# Reading an Acidic and Greasy Helical Surface: A Nanobody Against a DUF211 Protein

The target is a DUF211 domain-containing protein from Thermoprotei, and the binder is a nanobody, a single antibody domain that usually grips its target through three loops, CDR1 to CDR3. Every structure and outcome described here is a computational prediction; none comes from a binding experiment. Residues are numbered sequentially along each chain, not by an antibody scheme.

Target sequence: MIKRLVLDVLIPIKGPSIVDIAENLSRVKGVNAVNITVKEVDVETQNIIVVIEGENIDFGETRVLIEELGGVIHSVDQVVAGKKIVEVPREIYEEL

Starting binder sequence: EVQLVESGGGLVQAGGSLRLSCVASGITVSKSYLAWYRQPPGNERDWVATIFGSFINYADSVKGRFTVSRDNAKNTLYLQMNSLEPEDTATYYCWDRISRIWGQGTLVTVSS

Structure prediction before any mutation:
Amino acid sequence: MIKRLVLDVLIPIKGPSIVDIAENLSRVKGVNAVNITVKEVDVETQNIIVVIEGENIDFGETRVLIEELGGVIHSVDQVVAGKKIVEVPREIYEEL
Amino acid sequence: EVQLVESGGGLVQAGGSLRLSCVASGITVSKSYLAWYRQPPGNERDWVATIFGSFINYADSVKGRFTVSRDNAKNTLYLQMNSLEPEDTATYYCWDRISRIWGQGTLVTVSS
Repeated sequence: MIKRLVLDVLIPIKGPSIVDIAENLSRVKGVNAVNITVKEVDVETQNIIVVIEGENIDFGETRVLIEELGGVIHSVDQVVAGKKIVEVPREIYEEL
Repeated sequence: EVQLVESGGGLVQAGGSLRLSCVASGITVSKSYLAWYRQPPGNERDWVATIFGSFINYADSVKGRFTVSRDNAKNTLYLQMNSLEPEDTATYYCWDRISRIWGQGTLVTVSS
């Protein structure tokens, strides 16, 4: 059971707003919360980090929705699965 | 709970116009990923149009003749259908993409 997805996504500047995207993703079955943070903005596109938390997140449905909205998933940066969320220890983030 | 109720269907002559309504509850129309579909007699449901935020897409067969709009105060989605043809005869449905809930449909009959 997937409890968190962290996705690196590219969307067009002239596309749907991140507000609309976040609100609709939050209504998906199995999703409890959505955070969208803009990382970079270019002339035609923006790179966003999409954090989805829930009890049983469907990655396939999530990917299809993002693609329908004109987005491209560049990478899946984090997946948390199982009965609990296990956080990445700070020491791992600070290494390197 | 999401509920969608279509209305405004009826009999119209070819070349005529009709406006369909879809009143929503359990969702906010202005923020929702909604679509119009139609099911011609004896056929499968065909996509007509989609609205999400400021983005509206139409099937090629209705482009230039049909217009999607909404009234946020009434939480209602509209389909304005102009230059109707007998091939537009169908039951028209509104659909919420996220909940996958359909309305009950409203019948449009275009006579030659």

## The starting design

In the starting model, the nanobody sits across helical stretches of the target and the loops beside them. From CDR1, Lys31 forms a salt bridge with target Glu23, and Tyr33 packs on Leu65 and Leu69 while hydrogen-bonding to Glu68. From CDR2, Phe52 lies against Pro16, Asp20, Ile21, Asn24 and Leu69, and Phe55 covers Gly15 and Pro16. CDR3 supplies charge: Asp96 pairs with target Arg27, Arg97 with Glu61 and Glu68, and Arg100 with Glu61. Ile98 packs among Asn24, Arg27, Val28 and Leu65.

Each round edits the running best, which changes only when a variant is predicted to bind better.

## Round 1: K31Y/G53P/F55W

After K31Y/G53P/F55W, the binder likely binds much more loosely, so the starting design remains the running best. Lys31 had its salt bridge with Glu23 and a backbone hydrogen bond to Asn24; Gly53 only grazed Asp20; Phe55 packed on Gly15 and Pro16. The model finds no reliable placement for the variant, so its new contacts cannot be read. Tyrosine cannot replace lysine's positive charge beside Glu23, which may contribute, but the three edits are not separated.

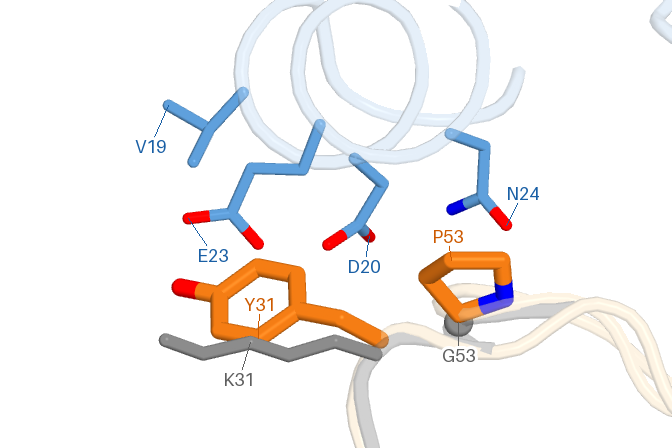
Close-up of K31Y and G53P, laid onto the earlier design's pose, with the old side chains gray, the new ones orange and target residues Val19, Asp20, Glu23 and Asn24 blue. In every panel, a dashed line is a polar contact in that particular model; a bond that most other predictions lack is treated as absent in the text.

## Round 2: Y33F/F52L/S99N

Affinity of the binder for the target following Y33F/F52L/S99N, with the running best as reference, is predicted to increase greatly, and the variant becomes the running best. Phe33 loses tyrosine's hydrogen bond to Glu68 but still packs on Leu65 and Leu69, and now on Asn24. Leu52 keeps only Asp20 and Leu69 from the wider phenylalanine contact. Residue 99 has no firm contact before or after. The whole pose shifts: Lys31 lets go of Glu23, while Tyr37, Trp47 and Thr50 all reach Glu68. That new cluster around Glu68 may outweigh what was lost, though no single edit can claim the gain.

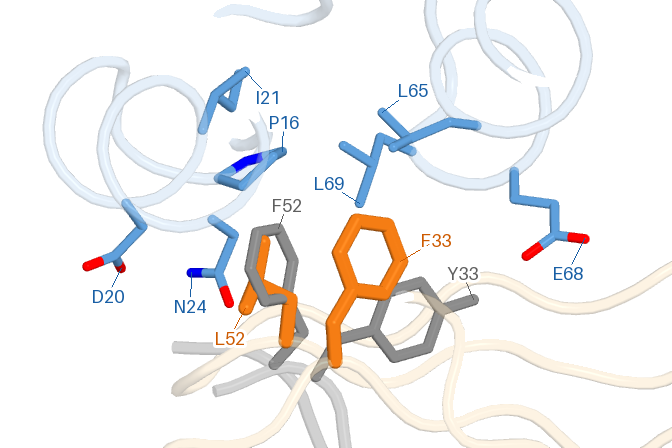
Close-up of F52L and Y33F near target residues Pro16, Asp20, Ile21, Asn24, Leu65, Glu68 and Leu69.

## Round 3: V29I/L52F/S54G

Next to the running best, the V29I/L52F/S54G variant is predicted to bind the target worse, and it is set aside. Phe52 regains Pro16 and Asn24 while keeping Asp20 and Leu69, so it touches more of the target than Leu52 did. Positions 29 and 54 make no steady contact with either residue. The contacts therefore do not explain the loss; a larger contact list is not always a better interface.

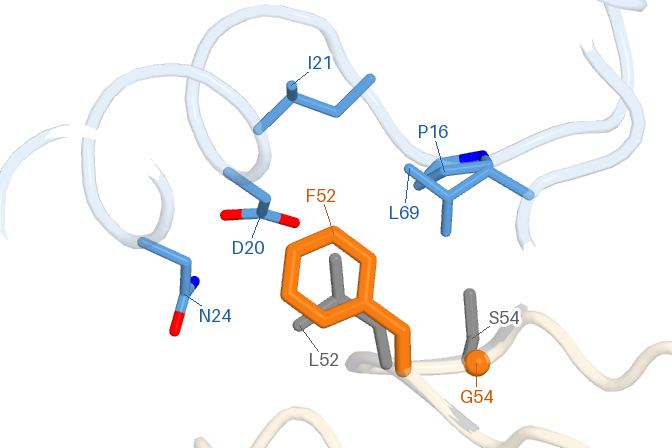
Close-up of L52F and S54G near target residues Pro16, Asp20, Ile21, Asn24 and Leu69.

## Round 4: F55A/R97P

After F55A/R97P, the binder likely binds much more loosely, and the running best stands. Ala55 still meets Gly15 and Pro16 but loses Leu69. Pro97 still packs on Leu65, yet both of arginine's salt bridges, to Glu61 and Glu68, are gone. Trp47 and Thr50 also lose their contacts with Glu68. Lost charge pairing and a smaller hydrophobic side chain could both contribute, in proportions this pair cannot reveal.

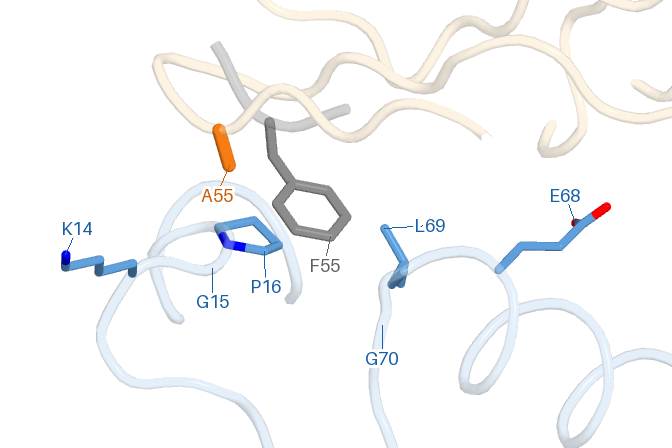
Close-up of F55A near target residues Lys14, Gly15, Pro16, Glu68, Leu69 and Gly70.

## Round 5: F33Y/N57A

Affinity of the binder for the target following F33Y/N57A, with the running best as reference, is predicted to be maintained; the variant is not carried forward. Tyr33 hydrogen-bonds to Glu68 again and still packs on Leu65 and Leu69. Ala57 gives up the hydrogen bond that asparagine's side chain made to the backbone of Glu68, and Tyr37, Trp47 and Thr50 lose their hold on that same glutamate. Tyrosine's polar group may compensate for some of these losses.

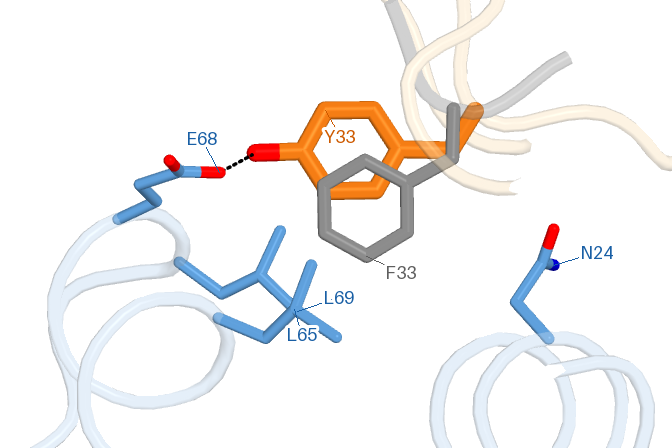
Close-up of F33Y near target residues Asn24, Leu65, Glu68 and Leu69.

## Round 6: N57K/R97Q

Next to the running best, the N57K/R97Q variant is predicted to bind the target worse, and it is dropped. Gln97 keeps its packing on Leu65 and hydrogen-bonds to Glu68, but it has no charge with which to replace arginine's salt bridges to Glu61 and Glu68. Lys57 merely skims Glu68, where Asn57 had a hydrogen bond to the backbone. The missing positive charge at position 97 is a plausible cause, though the change at 57 may share in it.

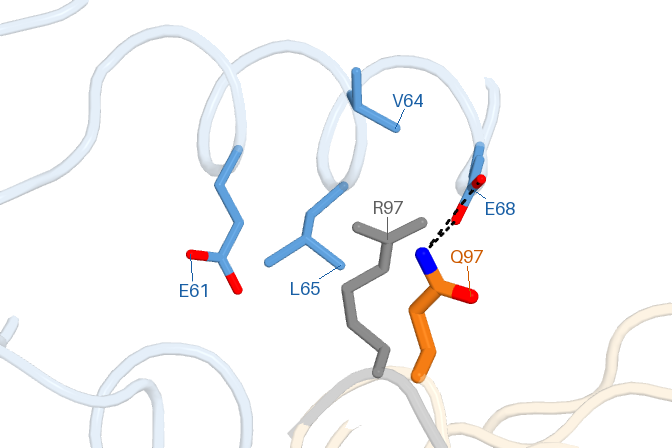
Close-up of R97Q near target residues Glu61, Val64, Leu65 and Glu68.

## Round 7: L52K/N57I/R100L

After L52K/N57I/R100L, the binder likely binds much more loosely, so nothing carries over. Lys52 does gain a salt bridge with Asp20 and packs on Pro16, but it leaves Leu69. Ile57 loses asparagine's hydrogen bond, and Leu100 packs on Arg27 where Arg100 had lain close to Asp58 and Glu61. The pose shifts, and Phe33 moves off Asn24 and Leu65 onto Pro16 and Asp20. One new salt bridge apparently does not repay the disturbed packing.

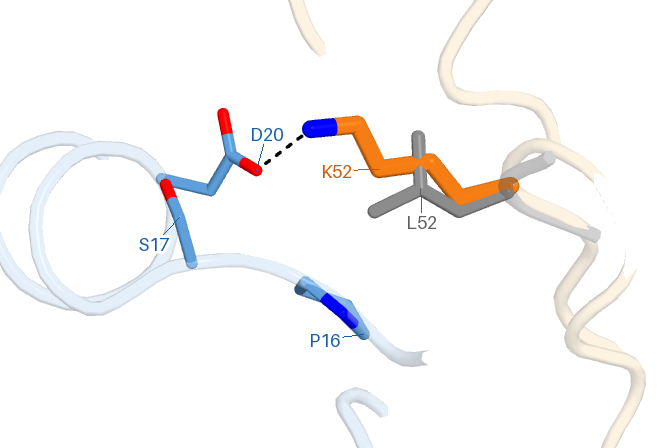
Close-up of L52K, with the old binder laid onto the new pose, near target residues Pro16, Ser17 and Asp20.

## Round 8: F33M/L52A/R97L

Affinity of the binder for the target following F33M/L52A/R97L, with the running best as reference, is predicted to decrease greatly, and the running best is kept. Phe33 had packed on Asn24, Leu65 and Leu69, Leu52 on Asp20 and Leu69, and Arg97 had paired with Glu61 and Glu68. No dependable pose emerges for the variant. It gives up an aromatic ring, hydrophobic bulk and a positive charge together, any of which might matter.

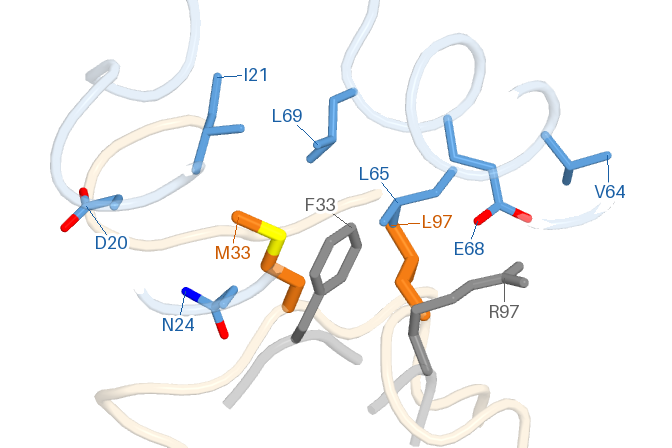
Close-up of F33M and R97L near target residues Asp20, Ile21, Asn24, Val64, Leu65, Glu68 and Leu69.

## Round 9: K31D/L52Y

Next to the running best, the K31D/L52Y variant is predicted to bind the target better, and it becomes the running best. Tyr52 keeps leucine's packing on Asp20 and Leu69, adds Pro16, and forms a hydrogen bond with Asp20. Lys31 had only brushed Asn24, and Asp31 makes no steady contact. Elsewhere, Trp47 now packs on Val64 and Glu67, and Phe55 on Gly70, while Asn57 loses its bond to the backbone of Glu68 and Ile98 leaves Asn24. Tyrosine's mix of ring and polar group suits a spot where proline and leucine lie near an aspartate, but the edits arrived together.

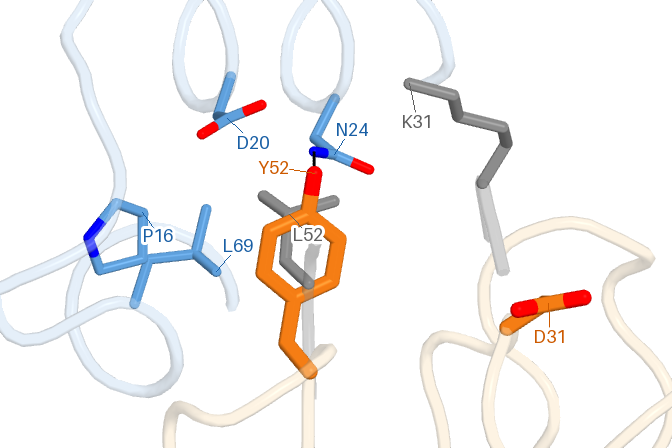
Close-up of L52Y and K31D near target residues Pro16, Asp20, Asn24 and Leu69.

## Round 10: F33V/F55A/R100N

After F33V/F55A/R100N, the binder likely binds much more loosely, and the running best holds. Phe33 had packed on Asn24, Leu65 and Leu69; Phe55 on Gly15, Pro16, Leu69 and Gly70; and Arg100 had a salt bridge with Glu61. The variant has no trustworthy pose. Two aromatic rings shrink and a charge vanishes, a combined loss that may leave too little to anchor the loops.

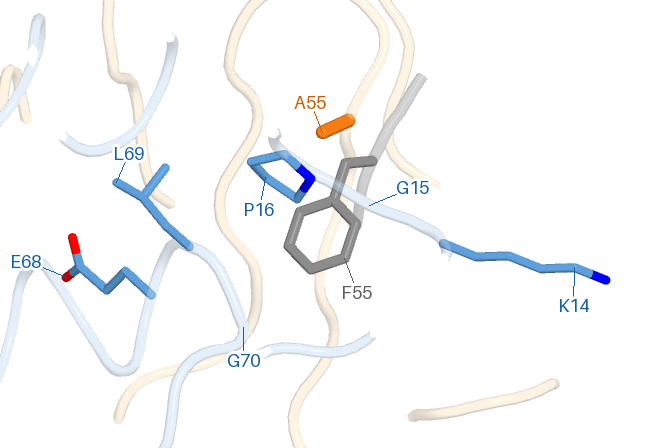
Close-up of F55A near target residues Lys14, Gly15, Pro16, Glu68, Leu69 and Gly70.

## Round 11: T50D/F55N

Affinity of the binder for the target following T50D/F55N, with the running best as reference, is predicted to decrease greatly; the variant is discarded. Thr50 had packed on Glu68 and hydrogen-bonded to it, and Phe55 had covered Gly15, Pro16, Leu69 and Gly70. The model does not settle on a placement. Asp50 would set a negative charge near the negative Glu68, a likely source of repulsion, while Asn55 offers less hydrophobic surface.

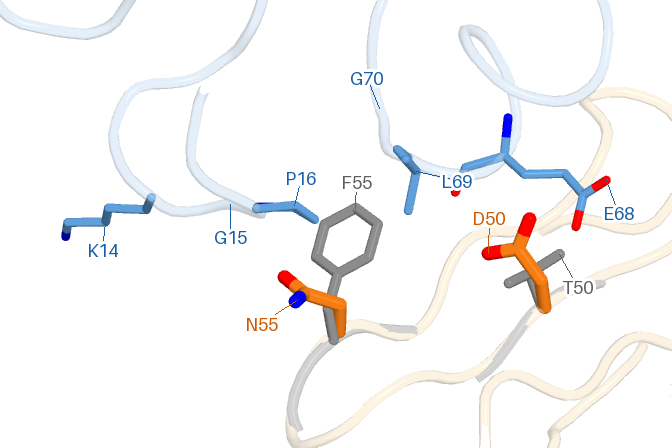
Close-up of F55N and T50D, laid onto the earlier design's pose, near target residues Lys14, Gly15, Pro16, Glu68, Leu69 and Gly70.

## Round 12: D31E/Y52L

Next to the running best, the D31E/Y52L variant is predicted to bind the target worse, so it goes no further. Leu52 loses Pro16 and the hydrogen bond to Asp20, keeping Leu69 and gaining Asn24. Neither Asp31 nor Glu31 holds a steady contact. Trp47 leaves Val64 and Glu67, and Phe55 leaves Gly70, although Asn57 regains the backbone of Glu68. The contacts point to the loss of tyrosine at 52 as the likelier cause, without isolating it.

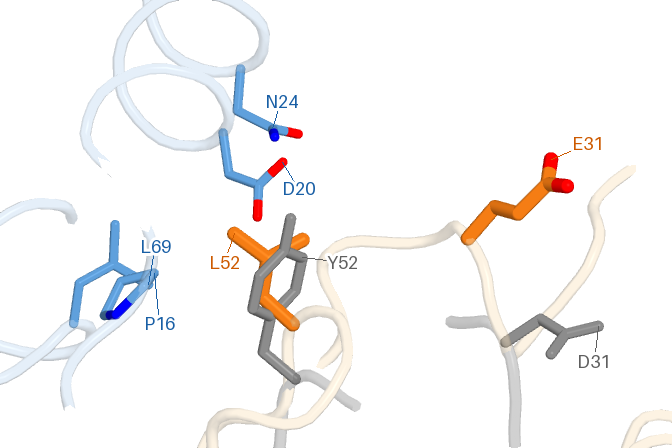
Close-up of Y52L and D31E near target residues Pro16, Asp20, Asn24 and Leu69.

## Round 13: Y52N/F55V/R100Q

After Y52N/F55V/R100Q, the binder likely binds much more loosely, and the running best is unchanged. Tyr52 had combined packing on Pro16, Asp20 and Leu69 with a hydrogen bond to Asp20, Phe55 had spanned Gly15 to Leu69 and Gly70, and Arg100 had paired with Glu61. The prediction gives no pose firm enough to interpret. Both rings and the charge are lost at once, which may explain the size of the drop.

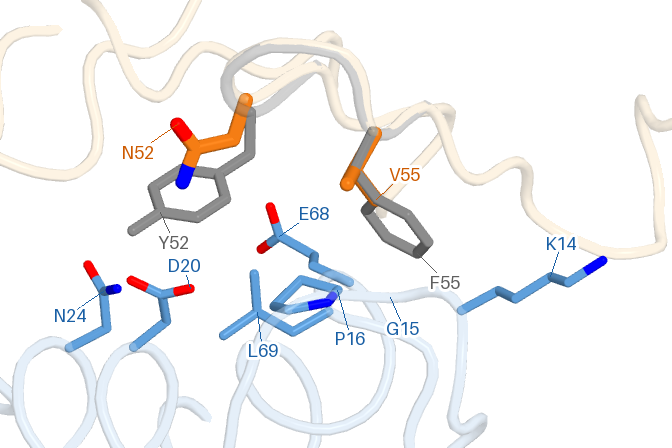
Close-up of F55V and Y52N, laid onto the earlier design's pose, near target residues Lys14, Gly15, Pro16, Asp20, Asn24, Glu68 and Leu69.

## Round 14: F33S/F55H

Affinity of the binder for the target following F33S/F55H, with the running best as reference, is predicted to decrease greatly, and the variant is not kept. Phe33 had packed on Asn24, Leu65 and Leu69, and Phe55 on Gly15, Pro16, Leu69 and Gly70. No credible arrangement is found for the replacements. Serine is small and polar, and histidine is more polar than phenylalanine, so both suit this leucine- and proline-lined surface less well.

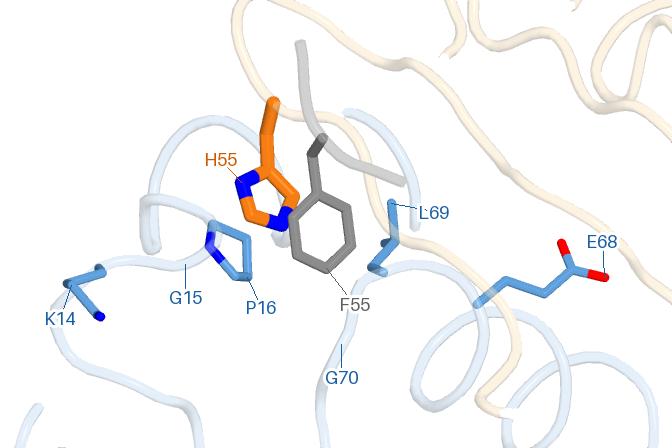
Close-up of F55H near target residues Lys14, Gly15, Pro16, Glu68, Leu69 and Gly70.

## Round 15: N57S/R97M

Next to the running best, the N57S/R97M variant is predicted to bind the target much worse, and it is rejected. Asn57 had hydrogen-bonded through its side chain to the backbone of Glu67, and Arg97 had joined salt bridges to Glu61 and Glu68 with packing on Leu65. The variant's pose is too uncertain to read. Methionine could offer hydrophobic contact but no charge to answer the two glutamates, a probable weakness.

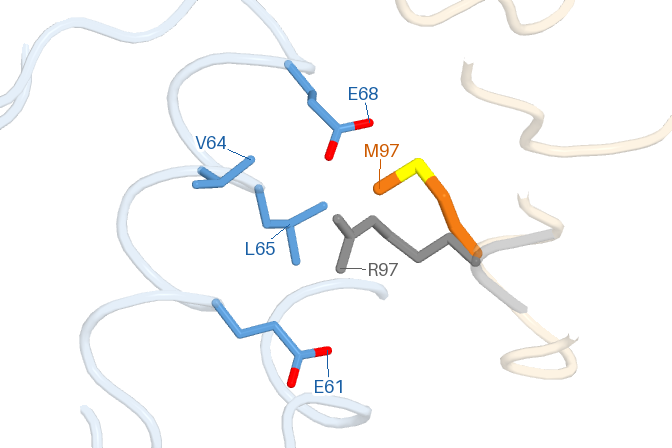
Close-up of R97M, laid onto the earlier design's pose, near target residues Glu61, Val64, Leu65 and Glu68.

## Round 16: T50E/R100K

After T50E/R100K, the binder likely binds much more loosely, leaving the running best in place. Thr50 had packed on and hydrogen-bonded to Glu68, and Arg100 had its salt bridge with Glu61. The model again offers no secure pose. Lys100 keeps the positive charge, so charge at that position does not readily account for the fall; Glu50, negative and close to Glu68, is the more suspect edit.

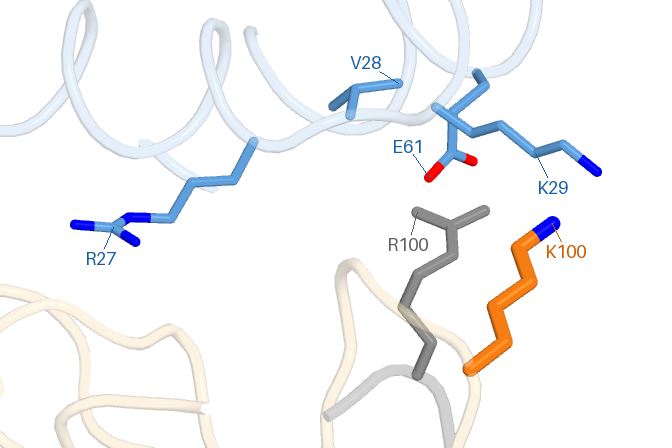
Close-up of R100K near target residues Arg27, Val28, Lys29 and Glu61.

## Round 17: T50W/F55Y

Affinity of the binder for the target following T50W/F55Y, with the running best as reference, is predicted to decrease greatly, and the running best survives. Thr50 had its hydrogen bond and packing at Glu68, and Phe55 its contacts with Gly15, Pro16, Leu69 and Gly70. No pose can be relied on here either. Tyr55 is a modest change, whereas Trp50 is far bulkier than threonine and may crowd the interface.

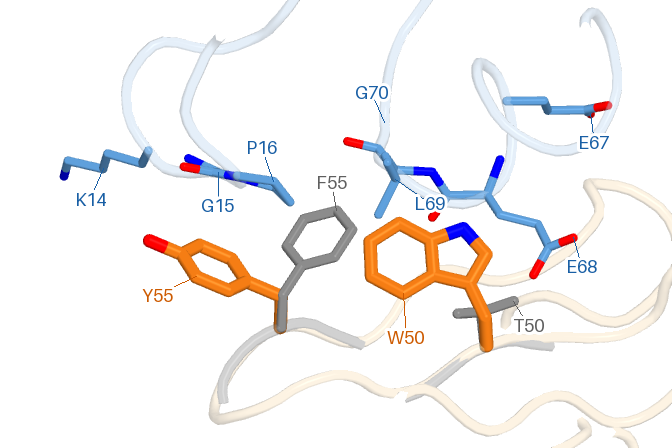
Close-up of F55Y and T50W, laid onto the earlier design's pose, near target residues Lys14, Gly15, Pro16, Glu67, Glu68, Leu69 and Gly70.

## The final design

The overall best is the variant from Round 9. Relative to the start it carries K31D, Y33F, F52Y and S99N, and it is predicted to bind far better, through an interface modelled with moderate confidence.

Final binder sequence: EVQLVESGGGLVQAGGSLRLSCVASGITVSDSFLAWYRQPPGNERDWVATIYGSFINYADSVKGRFTVSRDNAKNTLYLQMNSLEPEDTATYYCWDRINRIWGQGTLVTVSS

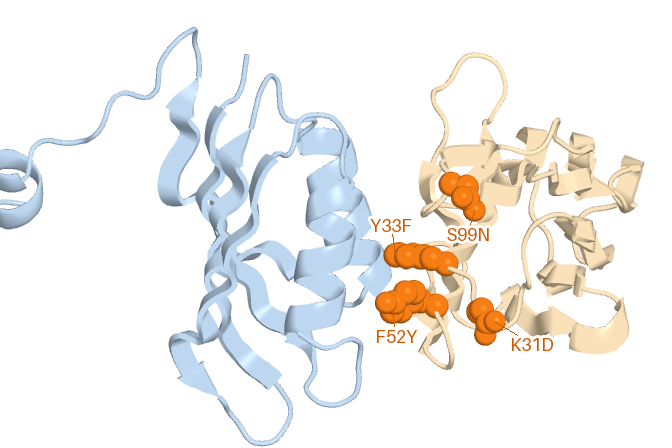
The whole final complex, with the target pale blue, the binder pale orange and the side chains that differ from the start shown as orange spheres.

## What this target wants from a binder

The predictions favor a binder that pairs aromatic side chains with the target's leucines and proline, and positive charge with its glutamates. Position 33 wants an aromatic ring over Leu65 and Leu69: phenylalanine serves, and tyrosine held level alongside N57A, while methionine, valine and serine appeared only in much weaker variants. Position 52 does best with tyrosine, which can pack on Pro16 and Leu69 and hydrogen-bond to Asp20; leucine is a weaker second, and lysine, alanine and asparagine all came with large losses. Position 55 favors phenylalanine against Gly15, Pro16, Leu69 and Gly70, since every replacement tried, even tryptophan and tyrosine, accompanied a large drop.

In CDR3, Arg97 looks valuable for meeting Glu61 and Glu68 while packing on Leu65; glutamine kept part of that role in a weaker variant. Arg100 is best left as it is, pairing with Glu61, though its replacements were never tested alone. At position 50, a small, uncharged threonine suits Glu68, and acidic or very bulky residues are best avoided. Asn57 is helpful but perhaps not essential, given the level result with alanine. Position 31 needs no direct contact in the final model.

Nearly all these edits came in company, so the lessons are strongest where several rounds agree and remain provisional where one pairing speaks alone.